Q: The target is an AhpC/TSA family protein from Pseudomonadota: MTRFLRYIVSAALLGAATLAAARGNELAVGQAAPRLTMTTLDGAHFDTRELKGKVVFLTFWATWCGPCRAELPALSRYASAHASQGVVVLALSLDSPADLQQVREIARDLSFPVGMLGDEHVPGYGRIWHLPVSFVIDRQGRLVVDGWKDKDPVWNATRLEREVTPLL

The starting nanobody, numbered sequentially rather than by an antibody scheme, is: QLQLVESGGGLVQAGGSLRLSCTASGSPSTMGWFRQGPGKEREFVAYIFIIAGKTYYADSVKGRFTISRDNAKNTLYLQMNSLKSEDTAVYYCAAHSSTLTGFEEVWGKGTRVTVSS

Backbone model:
Amino acid sequence: MTRFLRYIVSAALLGAATLAAARGNELAVGQAAPRLTMTTLDGAHFDTRELKGKVVFLTFWATWCGPCRAELPALSRYASAHASQGVVVLALSLDSPADLQQVREIARDLSFPVGMLGDEHVPGYGRIWHLPVSFVIDRQGRLVVDGWKDKDPVWNATRLEREVTPLL
Amino acid sequence: QLQLVESGGGLVQAGGSLRLSCTASGSPSTMGWFRQGPGKEREFVAYIFIIAGKTYYADSVKGRFTISRDNAKNTLYLQMNSLKSEDTAVYYCAAHSSTLTGFEEVWGKGTRVTVSS
């Protein structure tokens, strides 16, 4: 029992480290989140180093991602409702430049900044190889939610109030 | 429940070709190939967002490898051409399924590719 259980635990830990390396990310819950910069569709610039003191919700999406589009309205309502409490939502689209107009049309109805990712590799966060994927960073700049390990990727109003609001 | 069965590995001379196959049991939203060479970390090779048909490749394999899919067989292929000794690795198929009620990510057992000079 004991030898077999030790092997299973060790294999799980090796698997997690291997997946992080395969994705090219540096993420660890409770540690400093990697820096991310974003230029919005209108040319404004965001840098997560300058957002310490805020809770940051990073989300990656695309216009062709049905589940992504299904959760954006709830994120928009949440961001609007909690803006004075220091929440910032940053949304990066995997759409190619050919789809920029559709990105703009969807972003027009959102209450938070939207930018184009440009490349599916995000330094520190890894390659965005499935969608949606989201990350939550607390006021001290520490990673609280690692989207790659998130077993329930759906962000609705109930989940946002349960998991993000306590950080505010 | 998402499961993956992969095949097609083997020994090949440098400059040669192989095709890897990975069949999924279920409805993945993304499938891809990763590899781990001797003494190296597991690394990305190629993947596809299935509904959108969008494909992505590691720089080291662009122009030599092609990812494709047979939707009727729910099977992902990796056509590997102009193989180099650096391509020697265990190749892992991976798949991800995301729904409004949850998600599932699974990995194959891997298939060994050896490129000899």

A: All structures and binding effects here are computed, and confirming them would take experiments.

Q: The binder's His96 rests against target Trp129 and His130. Is His96Tyr predicted to bind better or worse than the start?

A: Better; predicted binding improves, and this becomes the parent sequence. Tyr96 keeps only the His130 contact. Its larger ring may fit there better, though the contacts alone don't explain the gain.

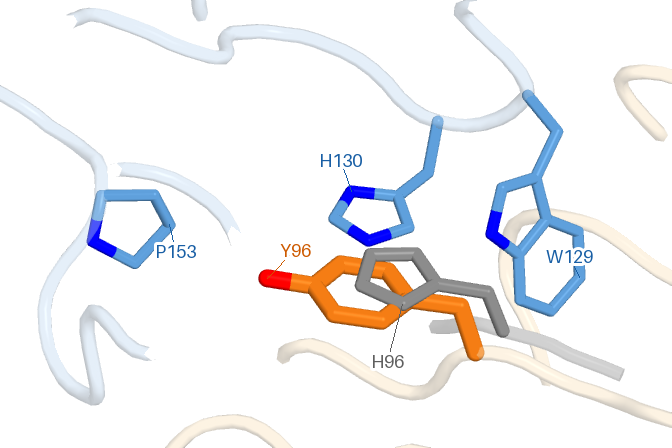
His96Tyr, with the old side chain gray, the new one orange, and target Trp129, His130 and Pro153 blue. Only one of the repeated predictions is pictured each time, with dashes for its possible hydrogen bonds; the text follows the consensus of the predictions, so the two can differ.

Q: Binder Tyr47 touches target Arg127 and Trp129 and hydrogen-bonds to the Ile128 backbone. Does Tyr47Phe leave the target more firmly bound?

A: Yes, more firmly in the model, so it is carried forward. Phe47 gives up the hydrogen bond and lies against target Glu120 and Trp129. Binder Glu104 gains a salt bridge to target Lys151, and binder Glu105 a hydrogen bond to target His130, suggesting that the interface resettles without the hydroxyl.

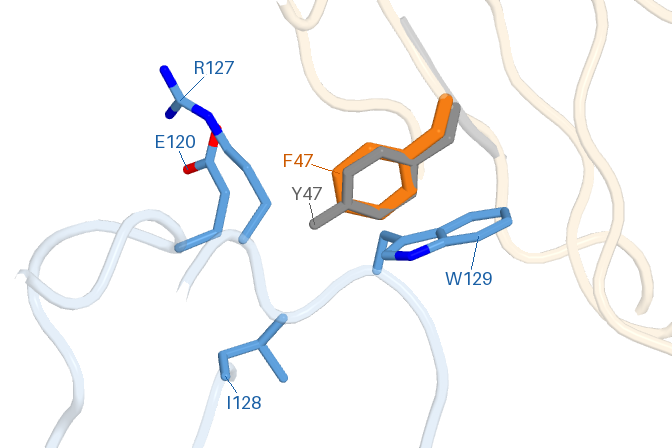
Tyr47Phe beside target Glu120, Arg127, Ile128 and Trp129.

Q: Binder Ser98 has no stable contact with the target. Is Ser98Val worth pursuing?

A: No, on this parent it is predicted to bind worse. Val98 reaches target Pro67, Pro132 and Pro153, but target Lys151 loses its backbone hydrogen bond to binder Phe103 and its salt bridge to binder Glu104. Those losses may outweigh the added packing.

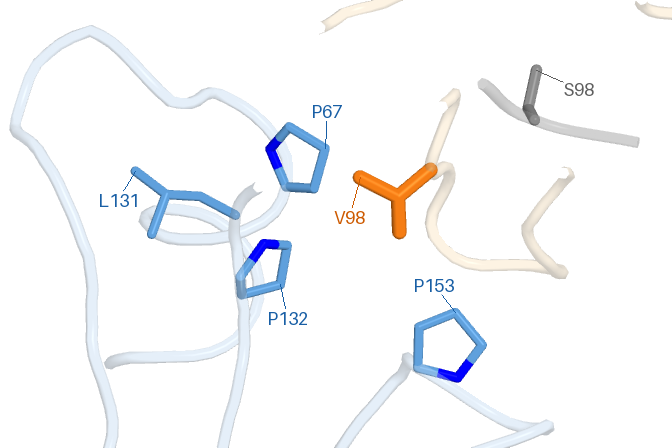
Ser98Val near target Pro67, Pro132 and Pro153, with the old binder overlaid on the new pose.

Q: Binder Phe49 nestles among target Trp64, Leu94, Trp129, His130 and Leu131. True or false: Phe49Ile weakens predicted binding.

A: True, it is expected to bind less well, so Phe49 stays. Ile49 reaches only Trp64, probably because it is too small to span this largely hydrophobic patch.

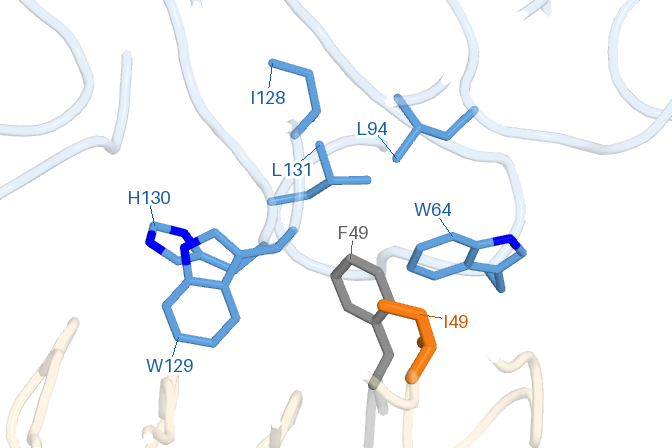
Phe49Ile among target Trp64, Leu94, Trp129, His130 and Leu131.

Q: Binder Ala52 touches target Trp64, while binder Glu105 salt-bridges target Arg23, touches Trp129 and hydrogen-bonds to His130. If I introduce Ala52Thr and Glu105Asp, does binding go down?

A: Yes, predicted binding drops, and neither is kept. Thr52 still meets Trp64, but Asp105 retains only the salt bridge. The shorter acid may lack reach, although this step doesn't separate the mutations.

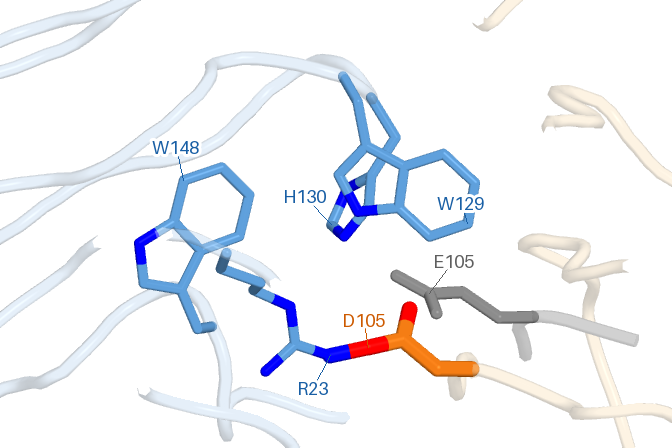
Glu105Asp beside target Arg23, Trp129 and His130.

Q: Binder Phe47 lies against target Glu120 and Trp129, and binder Tyr96 against target His130. Does Phe47Ile with Tyr96Phe bind better or worse than the parent sequence?

A: Far worse by prediction, so the parent stands. Both new residues touch only Trp129, and the backbone bond and salt bridge to target Lys151 disappear. Losing the ring at 47, the hydroxyl at 96, or both could be responsible.

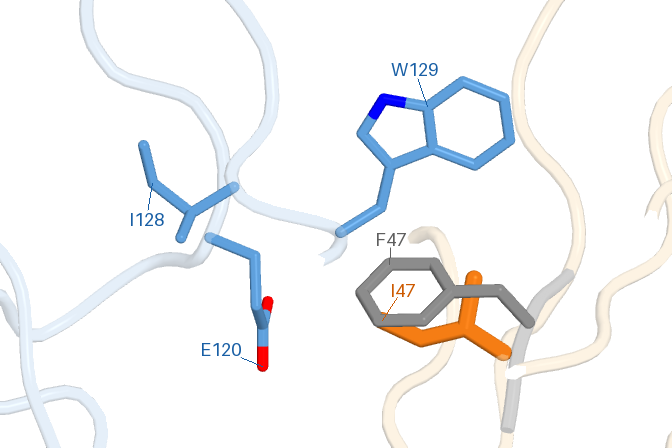
Phe47Ile beside target Glu120, Ile128 and Trp129.

Q: Binder Ser98 lacks a steady partner, while Phe103 bonds backbone to backbone with target Lys151 and touches Pro153. Do Ser98Val and Phe103Ala together hold the target more firmly?

A: Yes, the computed hold is firmer, and both join the parent sequence. Val98 meets target Pro67, and Ala103 preserves both of phenylalanine's contacts, though binder Glu104 loses its salt bridge. Since Ser98Val alone ranks worse, shrinking residue 103 may let valine fit without breaking the backbone bond.

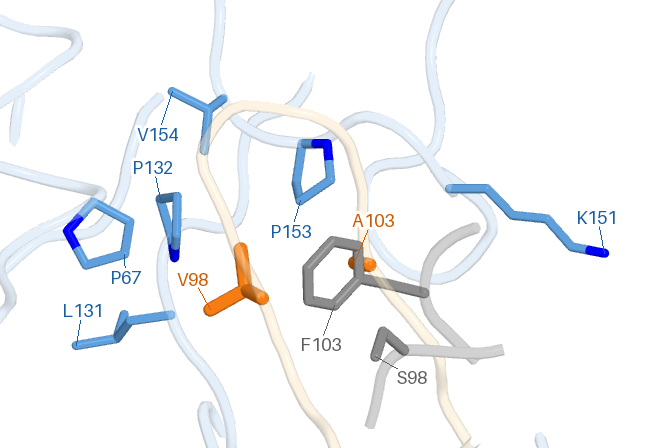
Ser98Val and Phe103Ala near target Pro67, Lys151 and Pro153.

Q: Binder Thr30 leans on target Trp129 and hydrogen-bonds to its backbone; binder Thr99 grazes target Val154. Is Thr30Ile with Thr99Phe worth pursuing?

A: No, it is predicted to bind worse. Ile30 touches target Trp129 and His130 but has no hydroxyl for that bond, and Phe99 finds no lasting partner. The pair seems to trade a polar anchor for unhelpful bulk.

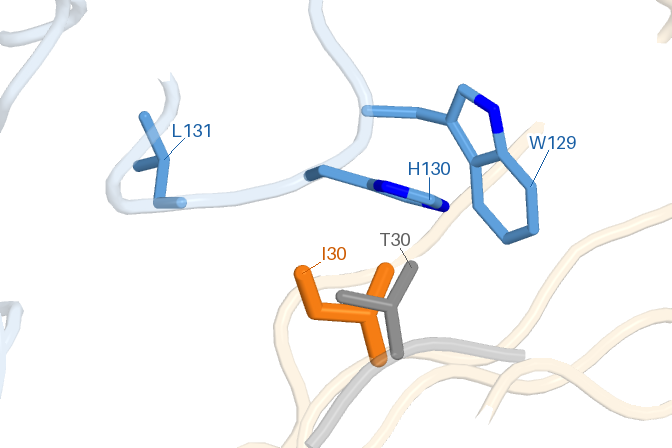
Thr30Ile beside target Trp129, His130 and Leu131.

Q: Binder Tyr56 rests on target Glu120. True or false: with Tyr56Gly, predicted binding falls below the parent's.

A: False; it is expected to bind about as well, and the parent keeps Tyr56. Gly56 hardly reaches Glu120, and binder Lys54 leaves target Trp64, so those contacts probably contribute little.

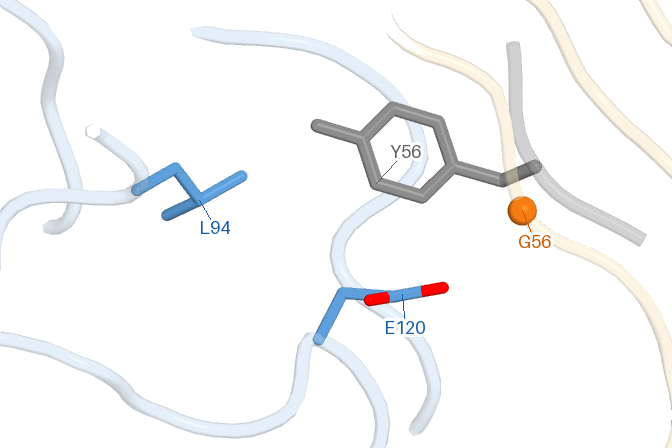
Tyr56Gly near target Leu94 and Glu120.

Q: Binder Leu100 only brushes target Ala70, Asp152 and Val154. If I introduce Leu100His, does binding go down?

A: Yes, it drops in the model, so Leu100 stays. His100 makes no persistent contact. Leucine's fleeting nonpolar contacts might matter, but there is no clear explanation.

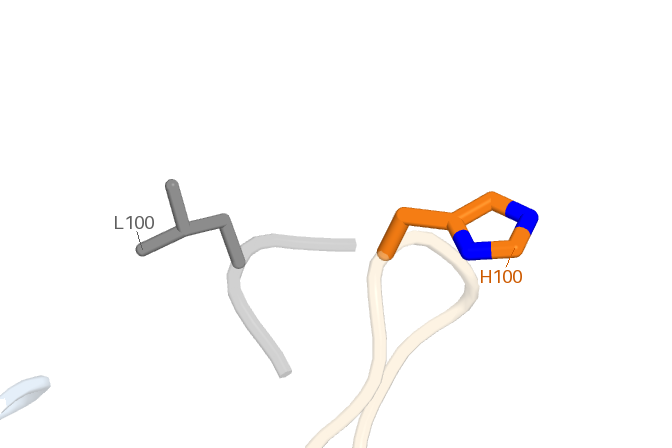
Leu100His, with the old binder overlaid on the new pose and no target residue close enough to draw.

Q: Binder Ala52 touches target Trp64, and binder Tyr96 now touches target Trp129 and His130. Is Ala52Leu with Tyr96Trp better or worse?

A: Much worse for predicted binding, and both are discarded. Leu52 still meets Trp64, while Trp96 touches and hydrogen-bonds to His130 but leaves Trp129. Either larger side chain may fit poorly despite the added bond.

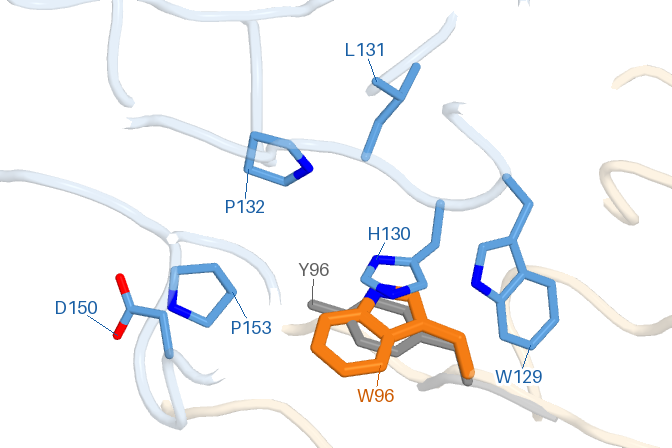
Tyr96Trp near target Trp129, His130 and Pro153.

Q: Binder Leu100 skims the target, while Glu105 engages target Arg23, Trp129 and His130. Do Leu100Met and Glu105Asp give a firmer grip?

A: No, the modelled grip is far weaker, leaving the parent unchanged. Neither new residue holds a steady contact. Both variants containing Asp105 lose ground, which suggests that glutamate's length matters, though neither isolates it.

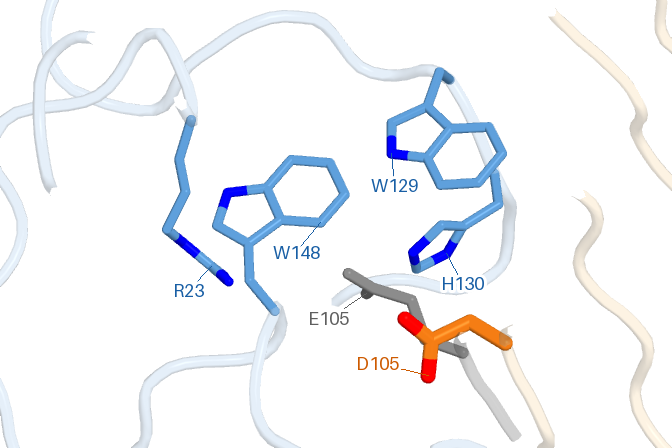
Glu105Asp near target Arg23, Trp129, His130 and Trp148.

Q: Binder Phe49 fills the patch around target Trp64 and Trp129, and binder Ala103 meets target Lys151 and Pro153. Is Phe49Leu with Ala103Arg worth pursuing?

A: No, it is predicted to bind far worse. The complex can't be placed reliably, so its contacts are unknown. Losing the ring would echo Phe49Ile, but a bulky positive charge near Lys151 could also hurt.

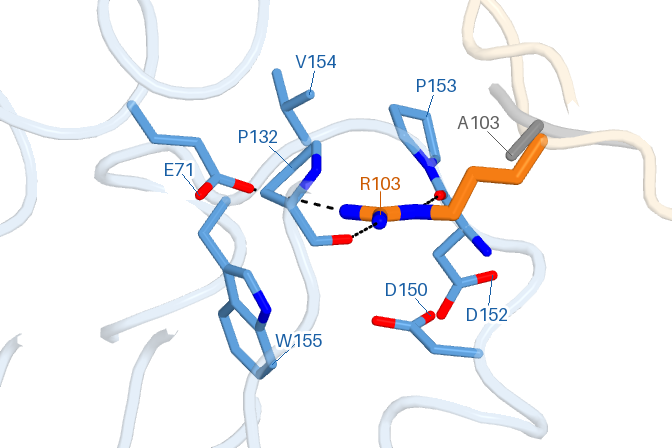
Ala103Arg with target Asp150, Asp152 and Pro153.

Q: Binder Phe47 now touches target Glu120, Arg127 and Trp129, and binder Ala103 still meets target Lys151 and Pro153. True or false: Phe47Tyr with Ala103Gln lowers predicted binding.

A: True, it is computed to bind less well and is set aside. Tyr47 regains its bond to the target's Ile128 backbone, while binder Thr30 loses its bond to target Trp129. Gln103 adds a bond to the target's Asp152 backbone but leaves Pro153. This fits the earlier preference for Phe47, though glutamine may contribute.

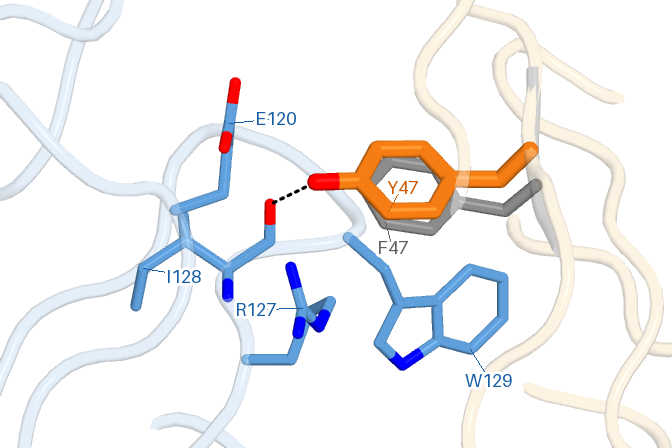
Phe47Tyr beside target Glu120, Arg127, Ile128 and Trp129.

Q: Binder Ala52 sits on target Trp64, and binder Ala103 against target Lys151 and Pro153. If I introduce Ala52Pro and Ala103Ser, does binding go down?

A: No, predicted binding goes up, and both enter the parent sequence. Both positions keep their contacts, and Ser103 adds a hydrogen bond to the target's Asp150 backbone. That small donor may help, as may proline stiffening its loop; their shares can't be separated.

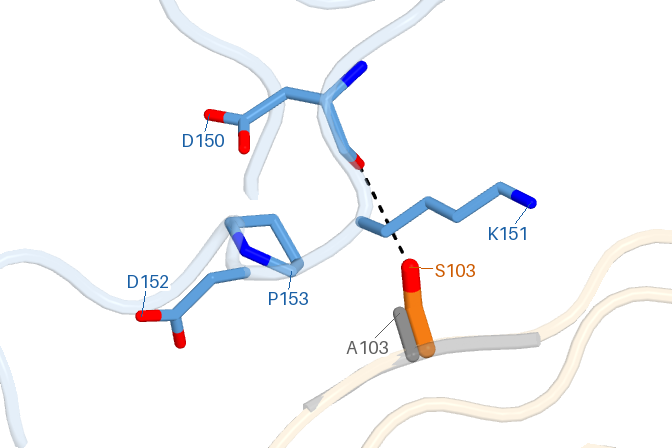
Ala103Ser beside target Asp150, Lys151, Asp152 and Pro153.

Q: Binder Tyr56 touches target Glu120, and binder Tyr96 touches target His130. Does Tyr56Arg with Tyr96Pro bind better or worse?

A: Far worse in the prediction, so neither is kept. Arg56 salt-bridges Glu120 and bonds to the target's Leu94 backbone, and Pro96 touches target Trp129 and His130. However, the binder shifts, and its Glu41 and Arg42 leave target Ala21 and Ala22. Proline may distort the binding loop, or arginine may pull the binder out of place.

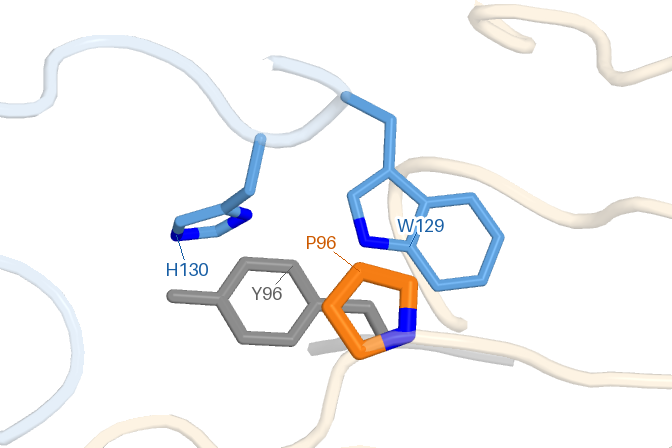
Tyr96Pro near target Trp129 and His130, with the old binder overlaid on the new pose.

Q: Which sequence ranks best overall?

A: The one carrying Tyr47Phe, Ala52Pro, His96Tyr, Ser98Val and Phe103Ser. It has a confidently modelled interface and far better predicted binding than the start: QLQLVESGGGLVQAGGSLRLSCTASGSPSTMGWFRQGPGKEREFVAFIFIIPGKTYYADSVKGRFTISRDNAKNTLYLQMNSLKSEDTAVYYCAAYSVTLTGSEEVWGKGTRVTVSS

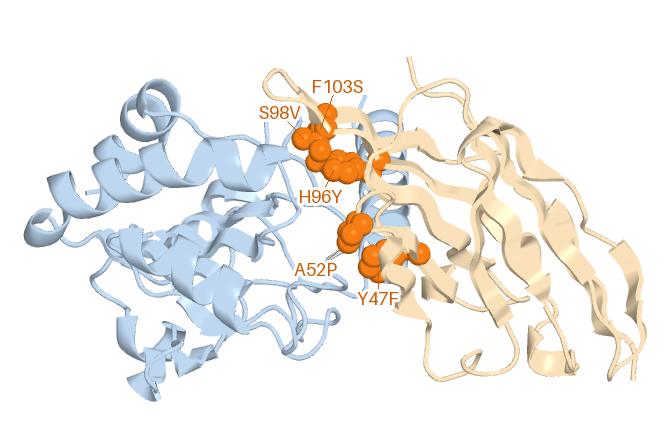
The final complex, with the target pale blue, the binder pale orange and side chains that differ from the start as orange spheres.

Q: What does this target want from a binder?

A: The predictions favor aromatic packing around the target's Trp129 and His130 loop, using binder Phe47, Phe49 and Tyr96. They also appear to favor polar anchors: binder Thr30 on that loop's backbone, and binder Glu105, long enough to reach both target Arg23 and His130.

Along target Asp150 to Pro153, they favor a small residue at binder position 103, alanine or serine, paired with Val98 and preserving the backbone bond to target Lys151. Elsewhere on the binder, proline is accommodated at 52, leucine outranks histidine at 100, and the ring at 56 seems dispensable.

They argue against shrinking the binder's Phe49 and, on evidence from paired mutations, against shortening Glu105, replacing Tyr96 or enlarging residue 103. Extra contacts are no guarantee of better predicted binding when established ones are lost.